# Redesigning a minibinder against a DUF924 protein

The target is a DUF924 domain-containing protein from Rubrobacteraceae.

Target sequence: MSSPEEILSYWFPKEDIFDTDRATFGRQMQWWFQGGPEVDREISERFGQVLEQARGGELDHWSETPRGRLSLIVVLDQFSRNVYRGSPLSYSQDQKALELAVEGIDLGMDRELSPMERIFFWMPIGHSEDLALQQRSVRHAEEEAQNAPSHLRAEAEFGVSQAKAARDVIARFGRHPHRNEILGRDSTPEELEYLRTETPPHMRRPPS

Starting binder: MISFEELREQVEFFLRNGRPISDEEFDEFVELIEEFLQDEDNPPSRDEAERLLFRLRFHHFFLNR

Predicted complex (target, then binder):
């Protein structure tokens, strides 16, 4: 049976990522952000059962401690995205993860975690389609940027700009339009224009 | 051949506007940036290319999860 510490050791293999050099930090961020089919398979094989137990409420007692709550949030919020990539099931645990995050913050549990651990503790708030929660996510990113070590300040400030962009999407559309197709939601004409992903013709070079 | 500055401008269009990038366009951008990292005869610093790649990946993950 998996434990909170097994989950956290897997997701946070470096004791203090902010004390590492930029290259090491970048490789860890690449692993989290880009992952790929091998990471998806590893998570499915090692932690697929723990994800099903978490979905069923069997691990809710993990939420009684800060690190246990973080591990449950990572399983519900992050592992769902690896295990169910391309399916609506990727998002189906988001509400439970959000409730865990908000309650944990109200209890001060996020304050007992390291900076990178707090970012993932807060991440369900950034996944929300609620404008007030998105505004909170911007303030979380700003707090992290204020506390970032000098060699990572540019990366942290970029994170603030991305949190603001996500908030602006929710302010404009009331939802994440990039999820519409997966969730079977019809896009509005404005959302379709936003979702147009091609480089504008005046900025492209013809293929040689 | 696209210059590194032209490539950066194209990537920055998506980053500045908070717009999602398709998996296909993302893969093309990654491949192009990686070619500059491998090309000893072109002038972008390795640091500049690595920073652009970090921002591209962060943006893609953040807006497509």
């Amino acid at each position: 049976m998996s434990s909170p510490e097994e989950i956290l050791s897997y997701w946070f293999p470096k004791e203090d990522i902010f004390d590492t050099d930029r290259a090491t930090f970048g490789r860890q961020m690449q692993w989290w952000f880009q992952g790929g089919p091998e990471v998806d398979r590893e998570i499915s094989e090692r932690f697929g059962q723990v994800l099903e137990q978490a979905r069923g409420g069997e691990l809710d007692h993990w939420s009684e401690t800060p690190r246990g709550r973080l591990s449950l949030i990572v399983v519900l919020d992050q592992f769902s995205r690896n295990v169910y990539r391309g399916s609506p099931l990727s998002y189906s645990q988001d509400q439970k993860a959000l409730e865990l995050a908000v309650e944990g913050i109200d209890l001060g549990m996020d304050r007992e975690l390291s900076p990178m651990e707090r970012i993932f503790f807060w991440m369900p708030i950034g996944h929300s389609e609620d404008l007030a929660l998105q505004q909170r996510s911007v303030r979380h990113a700003e707090e992290e940027a204020q506390n970032a070590p000098s060699h990572l300040r540019a990366e942290a400030e970029f994170g603030v700009s991305q949190a603001k962009a996500a908030r602006d999407v929710i302010a404009r559309f009331g939802r994440h339009p990039h999820r519409n197709e997966i969730l079977g939601r019809d896009s509005t004409p404005e959302e379709l224009e936003y979702l147009r992903t091609e480089t504008p013709p005046h900025m492209r070079r013809p293929p040689s | 051949m696209i210059s590194f500055e032209e490539l950066r401008e194209q990537v920055e269009f998506f980053l500045r506007n908070g717009r999602p990038i398709s998996d296909e366009e993302f893969d093309e951008f990654v491949e192009l940036i990686e070619e500059f990292l491998q090309d000893e005869d072109n002038p972008p610093s390795r640091d500049e290319a690595e920073r652009l790649l970090f921002r591209l990946r962060f943006h893609h993950f953040f807006l497509n999860r």

All structures and binding outcomes described here are computed predictions, not measurements.

## Design 1: isoleucine 21 to serine, phenylalanine 61 to proline

In the starting binder, Ile21 sits in a loop with no lasting target contact, while Phe61, in helix 3, rests against target Phe33. The double mutant is predicted to bind far less avidly than the start and is dropped.

No reliable bound arrangement emerges. Proline is the likelier culprit, since it removes an aromatic contact and cannot donate a helical hydrogen bond, but the serine may contribute.

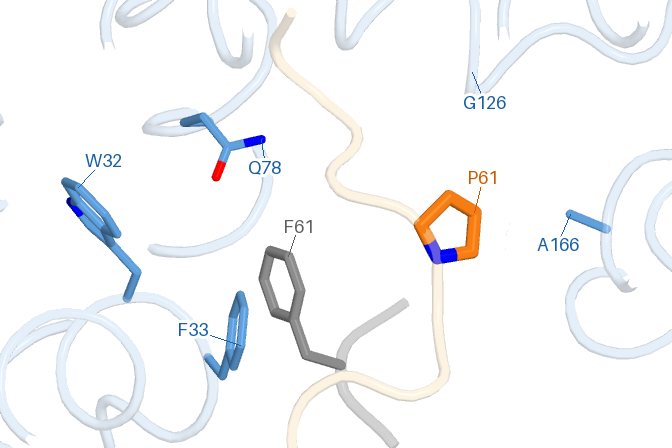
Phenylalanine 61 to proline, overlaid on the earlier pose near target Trp32 and Phe33, with the old side chain gray, the new one orange and target residues blue. These views use one predicted model apiece and draw its polar contacts as dashes; only those that persist from model to model count as bonds in the text.

## Design 2: aspartate 47 to isoleucine, arginine 65 to aspartate

Binder Asp47, in helix 3, forms a salt bridge with target Arg22, and the terminal Arg65 lies against target His127. Introducing these substitutions decreases predicted affinity, so the starting binder stays.

Ile47 finds no steady partner, Asp65 meets target Arg81 and pairs with target Arg85, and binder Phe58 leaves target Met29. The new salt bridge apparently fails to cover the losses, though neither substitution can be blamed alone.

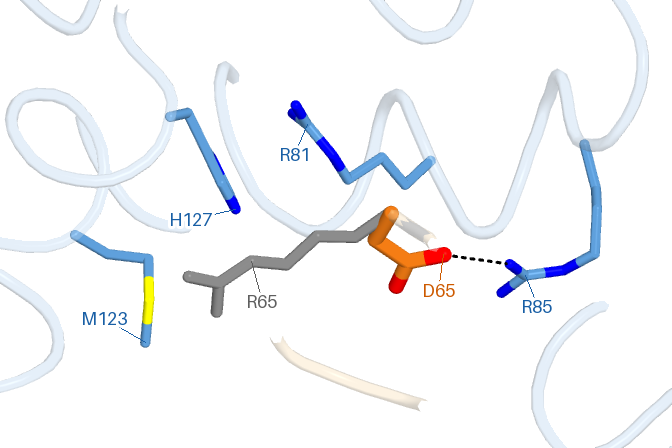
Arginine 65 to aspartate, with target Arg81, Arg85, Met123 and His127.

## Design 3: arginine 51 to glutamine

Binder Arg51, in helix 3, holds its positive charge close to that of target Arg22. With glutamine here, modelled binding stays about where it was, and the substitution is not kept.

Gln51 only grazes target Arg22. Relieving the repulsion seems insufficient in itself.

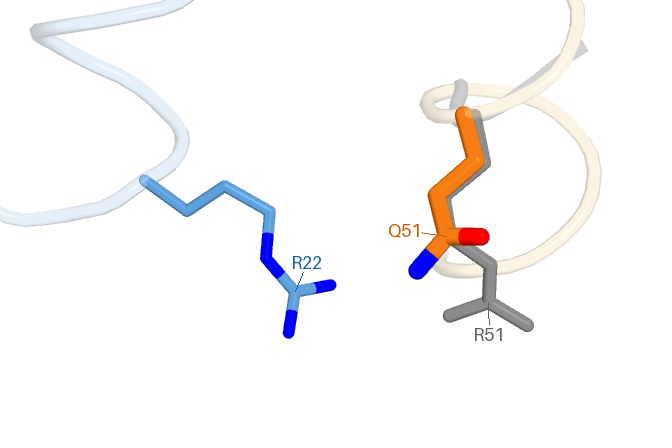
Arginine 51 to glutamine, beside target Arg22.

## Design 4: arginine 55 to isoleucine, arginine 65 to glutamine

Binder Arg55, in helix 3, leans on target Phe158, and binder Arg65 on target His127. The pair has essentially no predicted effect and is set aside.

Ile55 keeps the Phe158 contact. Gln65 hydrogen-bonds to target Arg81 and His127 and, through its backbone, to target His178 and Arg179. These and other gains may be offset as binder Asp47 loses its salt bridge and binder Phe58 parts from target Met29.

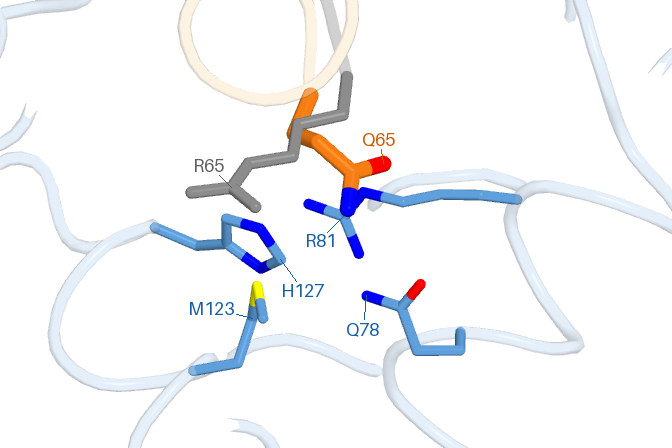
Arginine 65 to glutamine, with target Gln78, Arg81, Met123 and His127.

## Design 5: arginine 57 to asparagine, leucine 63 to isoleucine

In binder helix 3, Arg57 touches target Gln30 and hydrogen-bonds to target Gln34, while the backbone of Leu63 bonds to target His178. This mutant should bind much as the best design so far does, and it is not adopted.

Asn57 lies against target Gln30 and Phe33 without the Gln34 bond. Ile63 keeps the backbone bond and reaches target Ala166. A small loss and a small gain may cancel.

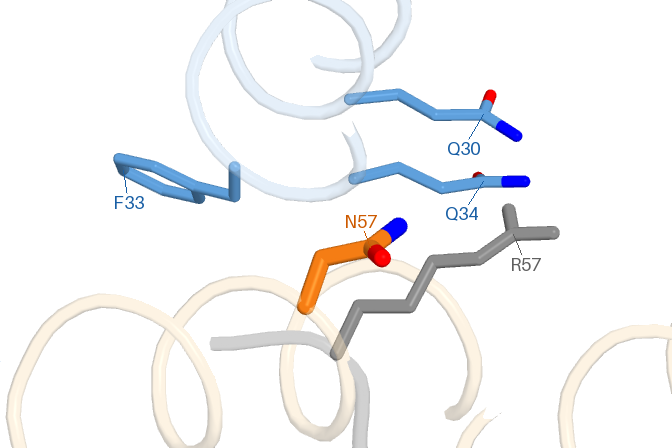
Arginine 57 to asparagine, with target Gln30, Phe33 and Gln34.

## Design 6: isoleucine 21 to methionine, phenylalanine 58 to tyrosine

Binder Ile21 has no steady partner, whereas Phe58, in helix 3, nestles among target Met29, Phe33, Phe158, Gly159 and Gln162. These substitutions leave computed affinity about unchanged, and neither is kept.

Met21 just brushes target Thr197. Tyr58 retains the old contacts except Phe33, suggesting that the site accepts a hydroxyl when the six-membered ring remains.

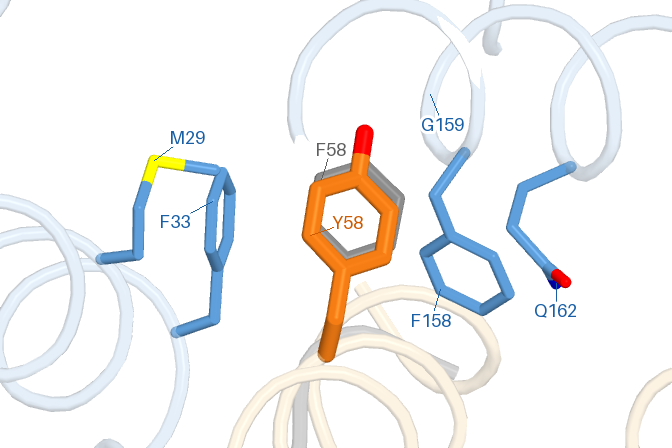
Phenylalanine 58 to tyrosine, among target Met29, Phe33, Phe158, Gly159 and Gln162.

## Design 7: leucine 63 to phenylalanine, arginine 65 to glycine

Binder Leu63 engages target His178 through its backbone, and binder Arg65 rests on target His127. With both replaced, predicted binding goes up, making this the best design so far.

Phe63 preserves the backbone bond and spreads over target Gln162, Ala165 and Ala166. Gly65 only skims the target. Alanines leave room on a helix surface for a broad ring, so the added packing is a plausible cause, although removing the arginine may also help.

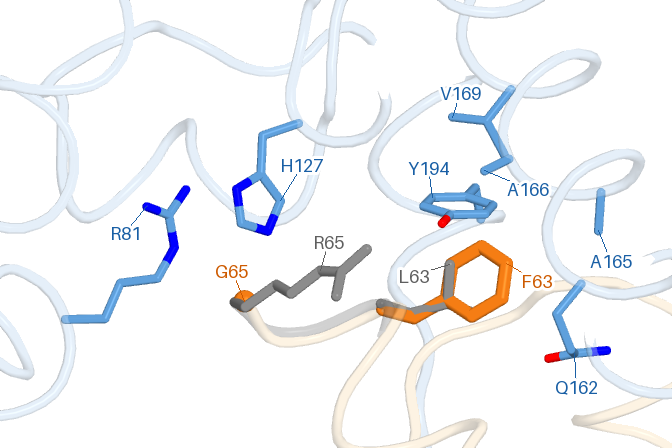
Leucine 63 to phenylalanine and arginine 65 to glycine, with target Arg81, His127, Gln162, Ala165 and Ala166.

## Design 8: glutamate 9 to threonine

In the binder now carrying Phe63 and Gly65, Glu9 of helix 1 makes glancing contact with target Met203. The substitution is predicted to be neutral and is left behind.

Thr9 has no persistent target contact, so the position is probably too peripheral to matter much.

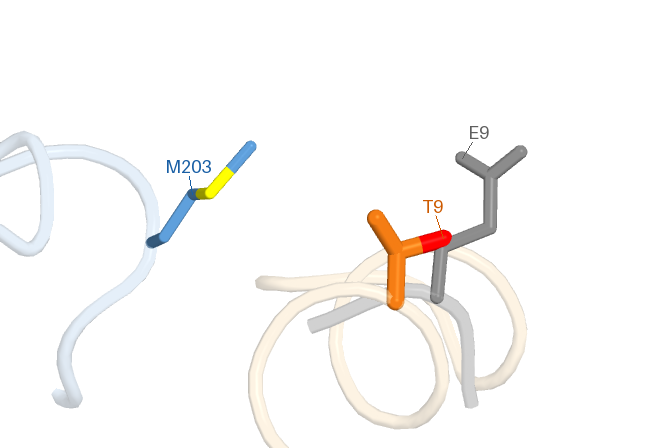
Glutamate 9 to threonine, near target Met203.

## Design 9: phenylalanine 13 to tyrosine

Binder Phe13, in helix 1, sits against target Pro200. The tyrosine mutant should bind about as well as the best design so far, so phenylalanine stays.

Tyr13 sits on the same proline. Either aromatic face suits a proline ring, and the hydroxyl appears to add nothing.

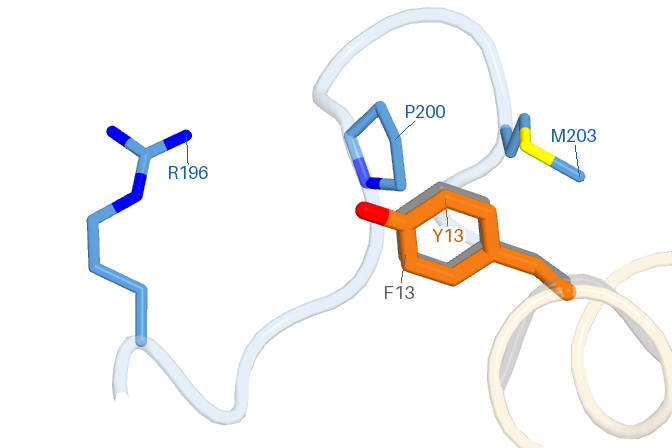
Phenylalanine 13 to tyrosine, with target Arg196, Pro200 and Met203.

## Design 10: phenylalanine 58 to lysine, phenylalanine 63 to tyrosine

Binder Phe58 contacts target Phe33, Phe158, Gly159 and Gln162, while binder Phe63 covers target Gln162, Ala165 and Ala166. Introducing the pair sharply decreases predicted affinity, and both phenylalanines stay.

The binder can no longer be placed with confidence. Burying a lysine charge in a largely nonpolar site is the likely problem, but a cost from the Tyr63 hydroxyl cannot be excluded.

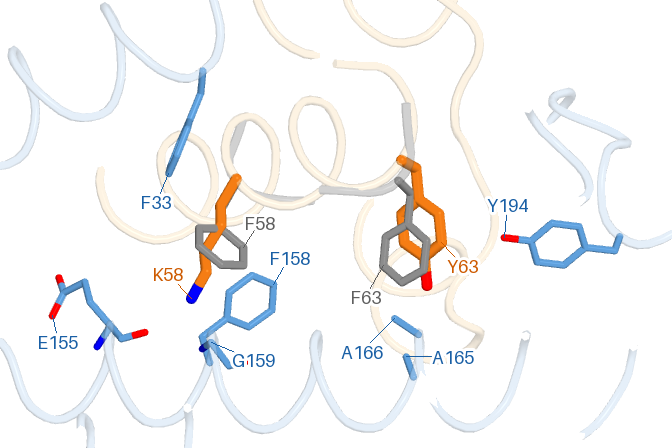
Phenylalanine 58 to lysine and phenylalanine 63 to tyrosine, overlaid on the earlier pose, with target Phe33, Phe158, Ala165 and Ala166.

## Design 11: arginine 51 to methionine

In the best design so far, binder Arg51 forms a salt bridge with target Glu155 but also presses against the like-charged target Arg22. With methionine, modelled binding goes up, and the substitution is carried forward.

Met51 lies along target Glu155. Elsewhere, the backbone of binder Met1 gains a hydrogen bond to target Arg205, and binder Arg57 loses one to target Gln30. Glutamine also removed the charge, without benefit in the starting binder, so the gain may depend on methionine's nonpolar packing as well as relief of repulsion.

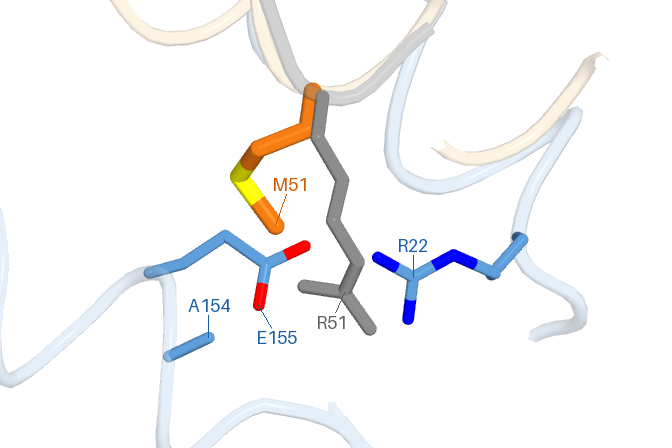
Arginine 51 to methionine, with target Arg22, Ala154 and Glu155.

## Design 12: leucine 15 to phenylalanine, arginine 55 to glutamine

Binder Leu15, in helix 1, and Arg55, in helix 3, both touch target Phe158, and the Leu15 backbone bonds to target Gln162. The predicted effect is favorable, and this becomes the best design so far.

Phe15 and Gln55 keep those same partners. Binder Glu25 gains a hydrogen bond to target Thr199 and binder Met51 reaches target Ala154, while other contacts lapse, including a salt bridge from binder Glu6 to target Arg205. Ring-to-ring packing around Phe158 could explain the gain, but the two substitutions cannot be separated.

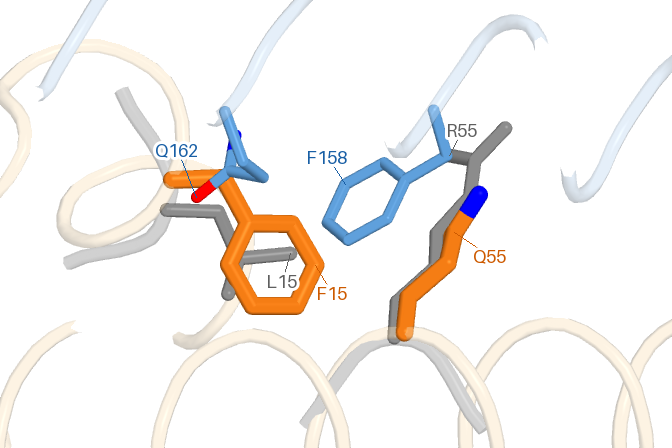
Leucine 15 to phenylalanine and arginine 55 to glutamine, with target Phe158 and Gln162.

## Design 13: arginine 57 to lysine

Binder Arg57 lies across target Gln30 and Gln34, hydrogen-bonding to the latter. The lysine mutant should bind much like the best design so far and is not retained.

Lys57 shifts to target Gly26, with scattered gains and losses elsewhere. As with asparagine, giving up the Gln34 bond seems to cost little overall.

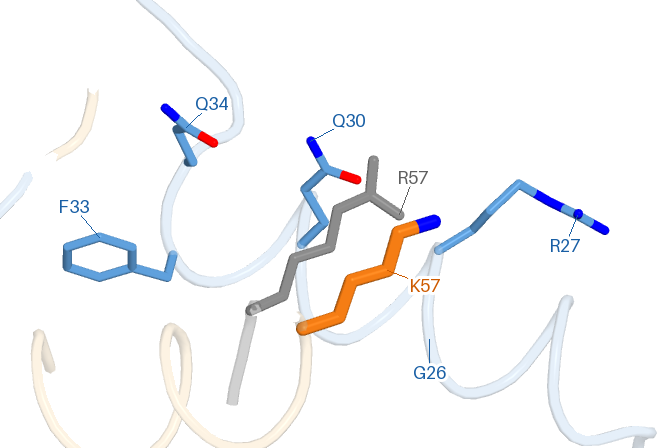
Arginine 57 to lysine, with target Gly26, Gln30 and Gln34.

## Design 14: aspartate 47 to glutamate, arginine 57 to lysine

Binder Asp47 now only grazes target Arg22, while binder Arg57 engages target Gln30 and Gln34. Introducing both substitutions leaves expected affinity essentially unchanged, so neither goes forward.

The longer Glu47 makes a salt bridge with Arg22, Lys57 touches Gln30, and binder Met51 loses target Ala154. The bridge brings no net gain, perhaps because water competes for such charges.

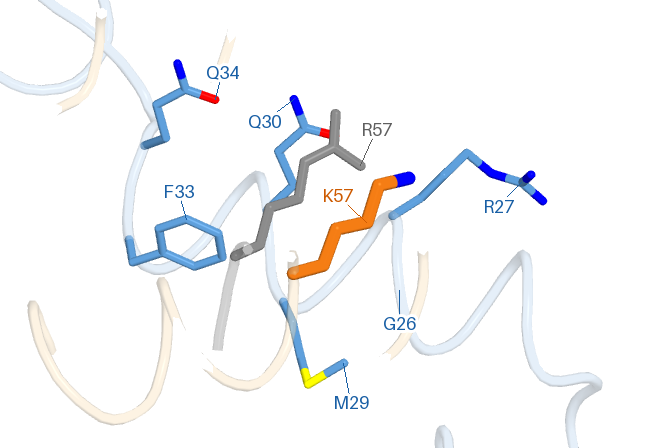
Arginine 57 to lysine, with target Gly26, Met29, Gln30 and Gln34.

## Design 15: glutamate 6 to aspartate, phenylalanine 13 to tryptophan

In binder helix 1, Glu6 now has no stable target partner, and Phe13 rests on target Pro200 and Met203. Predicted binding stays put, and the pair is not kept.

Asp6 remains unengaged. Trp13 extends to target Thr199, but binder Glu25 loses its hydrogen bond to that residue, so the larger ring may simply trade one interaction for another.

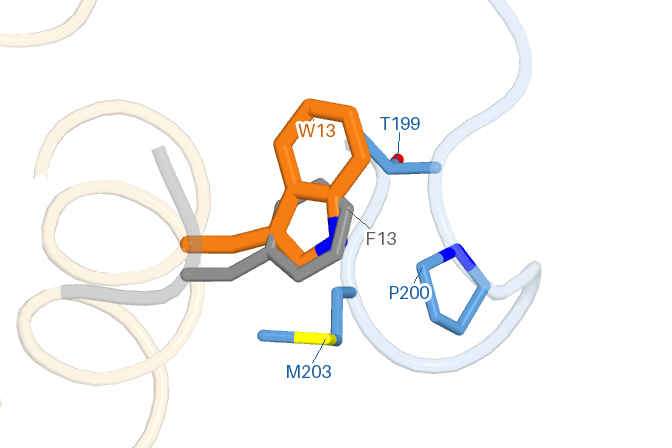
Phenylalanine 13 to tryptophan, with target Thr199, Pro200 and Met203.

## Design 16: glutamine 55 to valine, phenylalanine 58 to histidine

Binder Gln55 touches target Phe158, and binder Phe58 sits among target Phe33, Phe158, Gly159 and Gln162. The computed effect is strongly unfavorable, and the design is discarded.

Val55 still meets Phe158, and His58 keeps all those partners but Gly159. Farther away, binder Phe14 and Glu25 lose interactions with target Thr199, and binder Phe15 loses its backbone bond to target Gln162. The smaller, more polar imidazole probably fills the site poorly, though valine's low helix propensity could contribute.

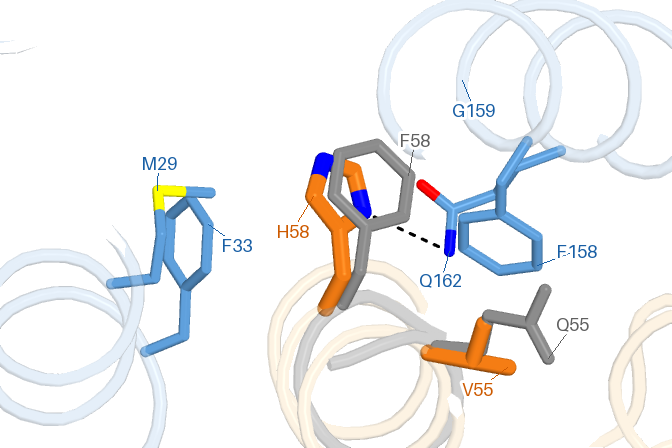
Glutamine 55 to valine and phenylalanine 58 to histidine, with target Phe33, Phe158, Gly159 and Gln162.

## The resulting binder

Design 12 is the best overall and is predicted to bind far better than the start. It carries leucine 15 to phenylalanine, arginine 51 to methionine, arginine 55 to glutamine, leucine 63 to phenylalanine and arginine 65 to glycine.

Final sequence: MISFEELREQVEFFFRNGRPISDEEFDEFVELIEEFLQDEDNPPSRDEAEMLLFQLRFHHFFFNG

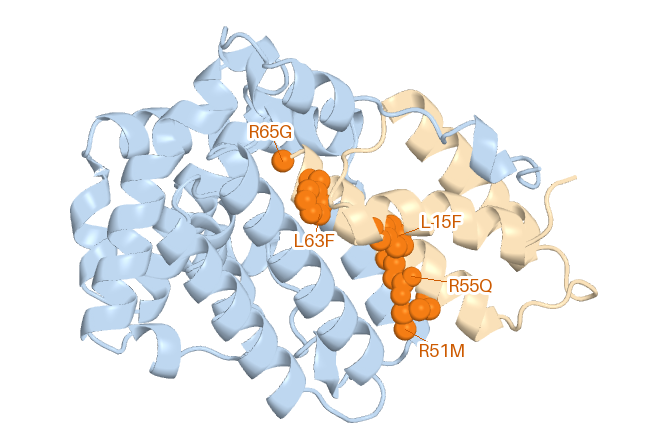
The final complex, with the target pale blue, the binder pale orange and side chains that differ from the start as orange spheres.

## What this target wants from a binder

The predictions favor an aromatic face on binder helix 3. Phe54 and Phe58 span the target surface from Phe25, Met29 and Phe33 across to Phe158. Binder Phe61 meets target Phe33 and Met123, while binder Phe62 and Phe63 cover the alanine-rich patch beside target Gln162, which also hydrogen-bonds to binder His59. Position 58 appears to need a ring like that of phenylalanine or tyrosine.

Around this core, the predictions favor nonpolar methionine at binder position 51, Phe15 together with Gln55 against target Phe158, and Gly65 in company with Phe63. Binder position 13 accepts phenylalanine, tyrosine or tryptophan against target Pro200, and the binder loop from 18 to 20 holds target Tyr194. Adjusting polar contacts at binder positions 47 and 57 brings no predicted gain.

The substitutions to avoid are lysine or histidine at binder position 58, proline at 61 and, less severely, isoleucine 47 with aspartate 65. Each was tried alongside another change, so individual blame is an inference, but the largest predicted losses all involve disturbing the aromatic face of helix 3.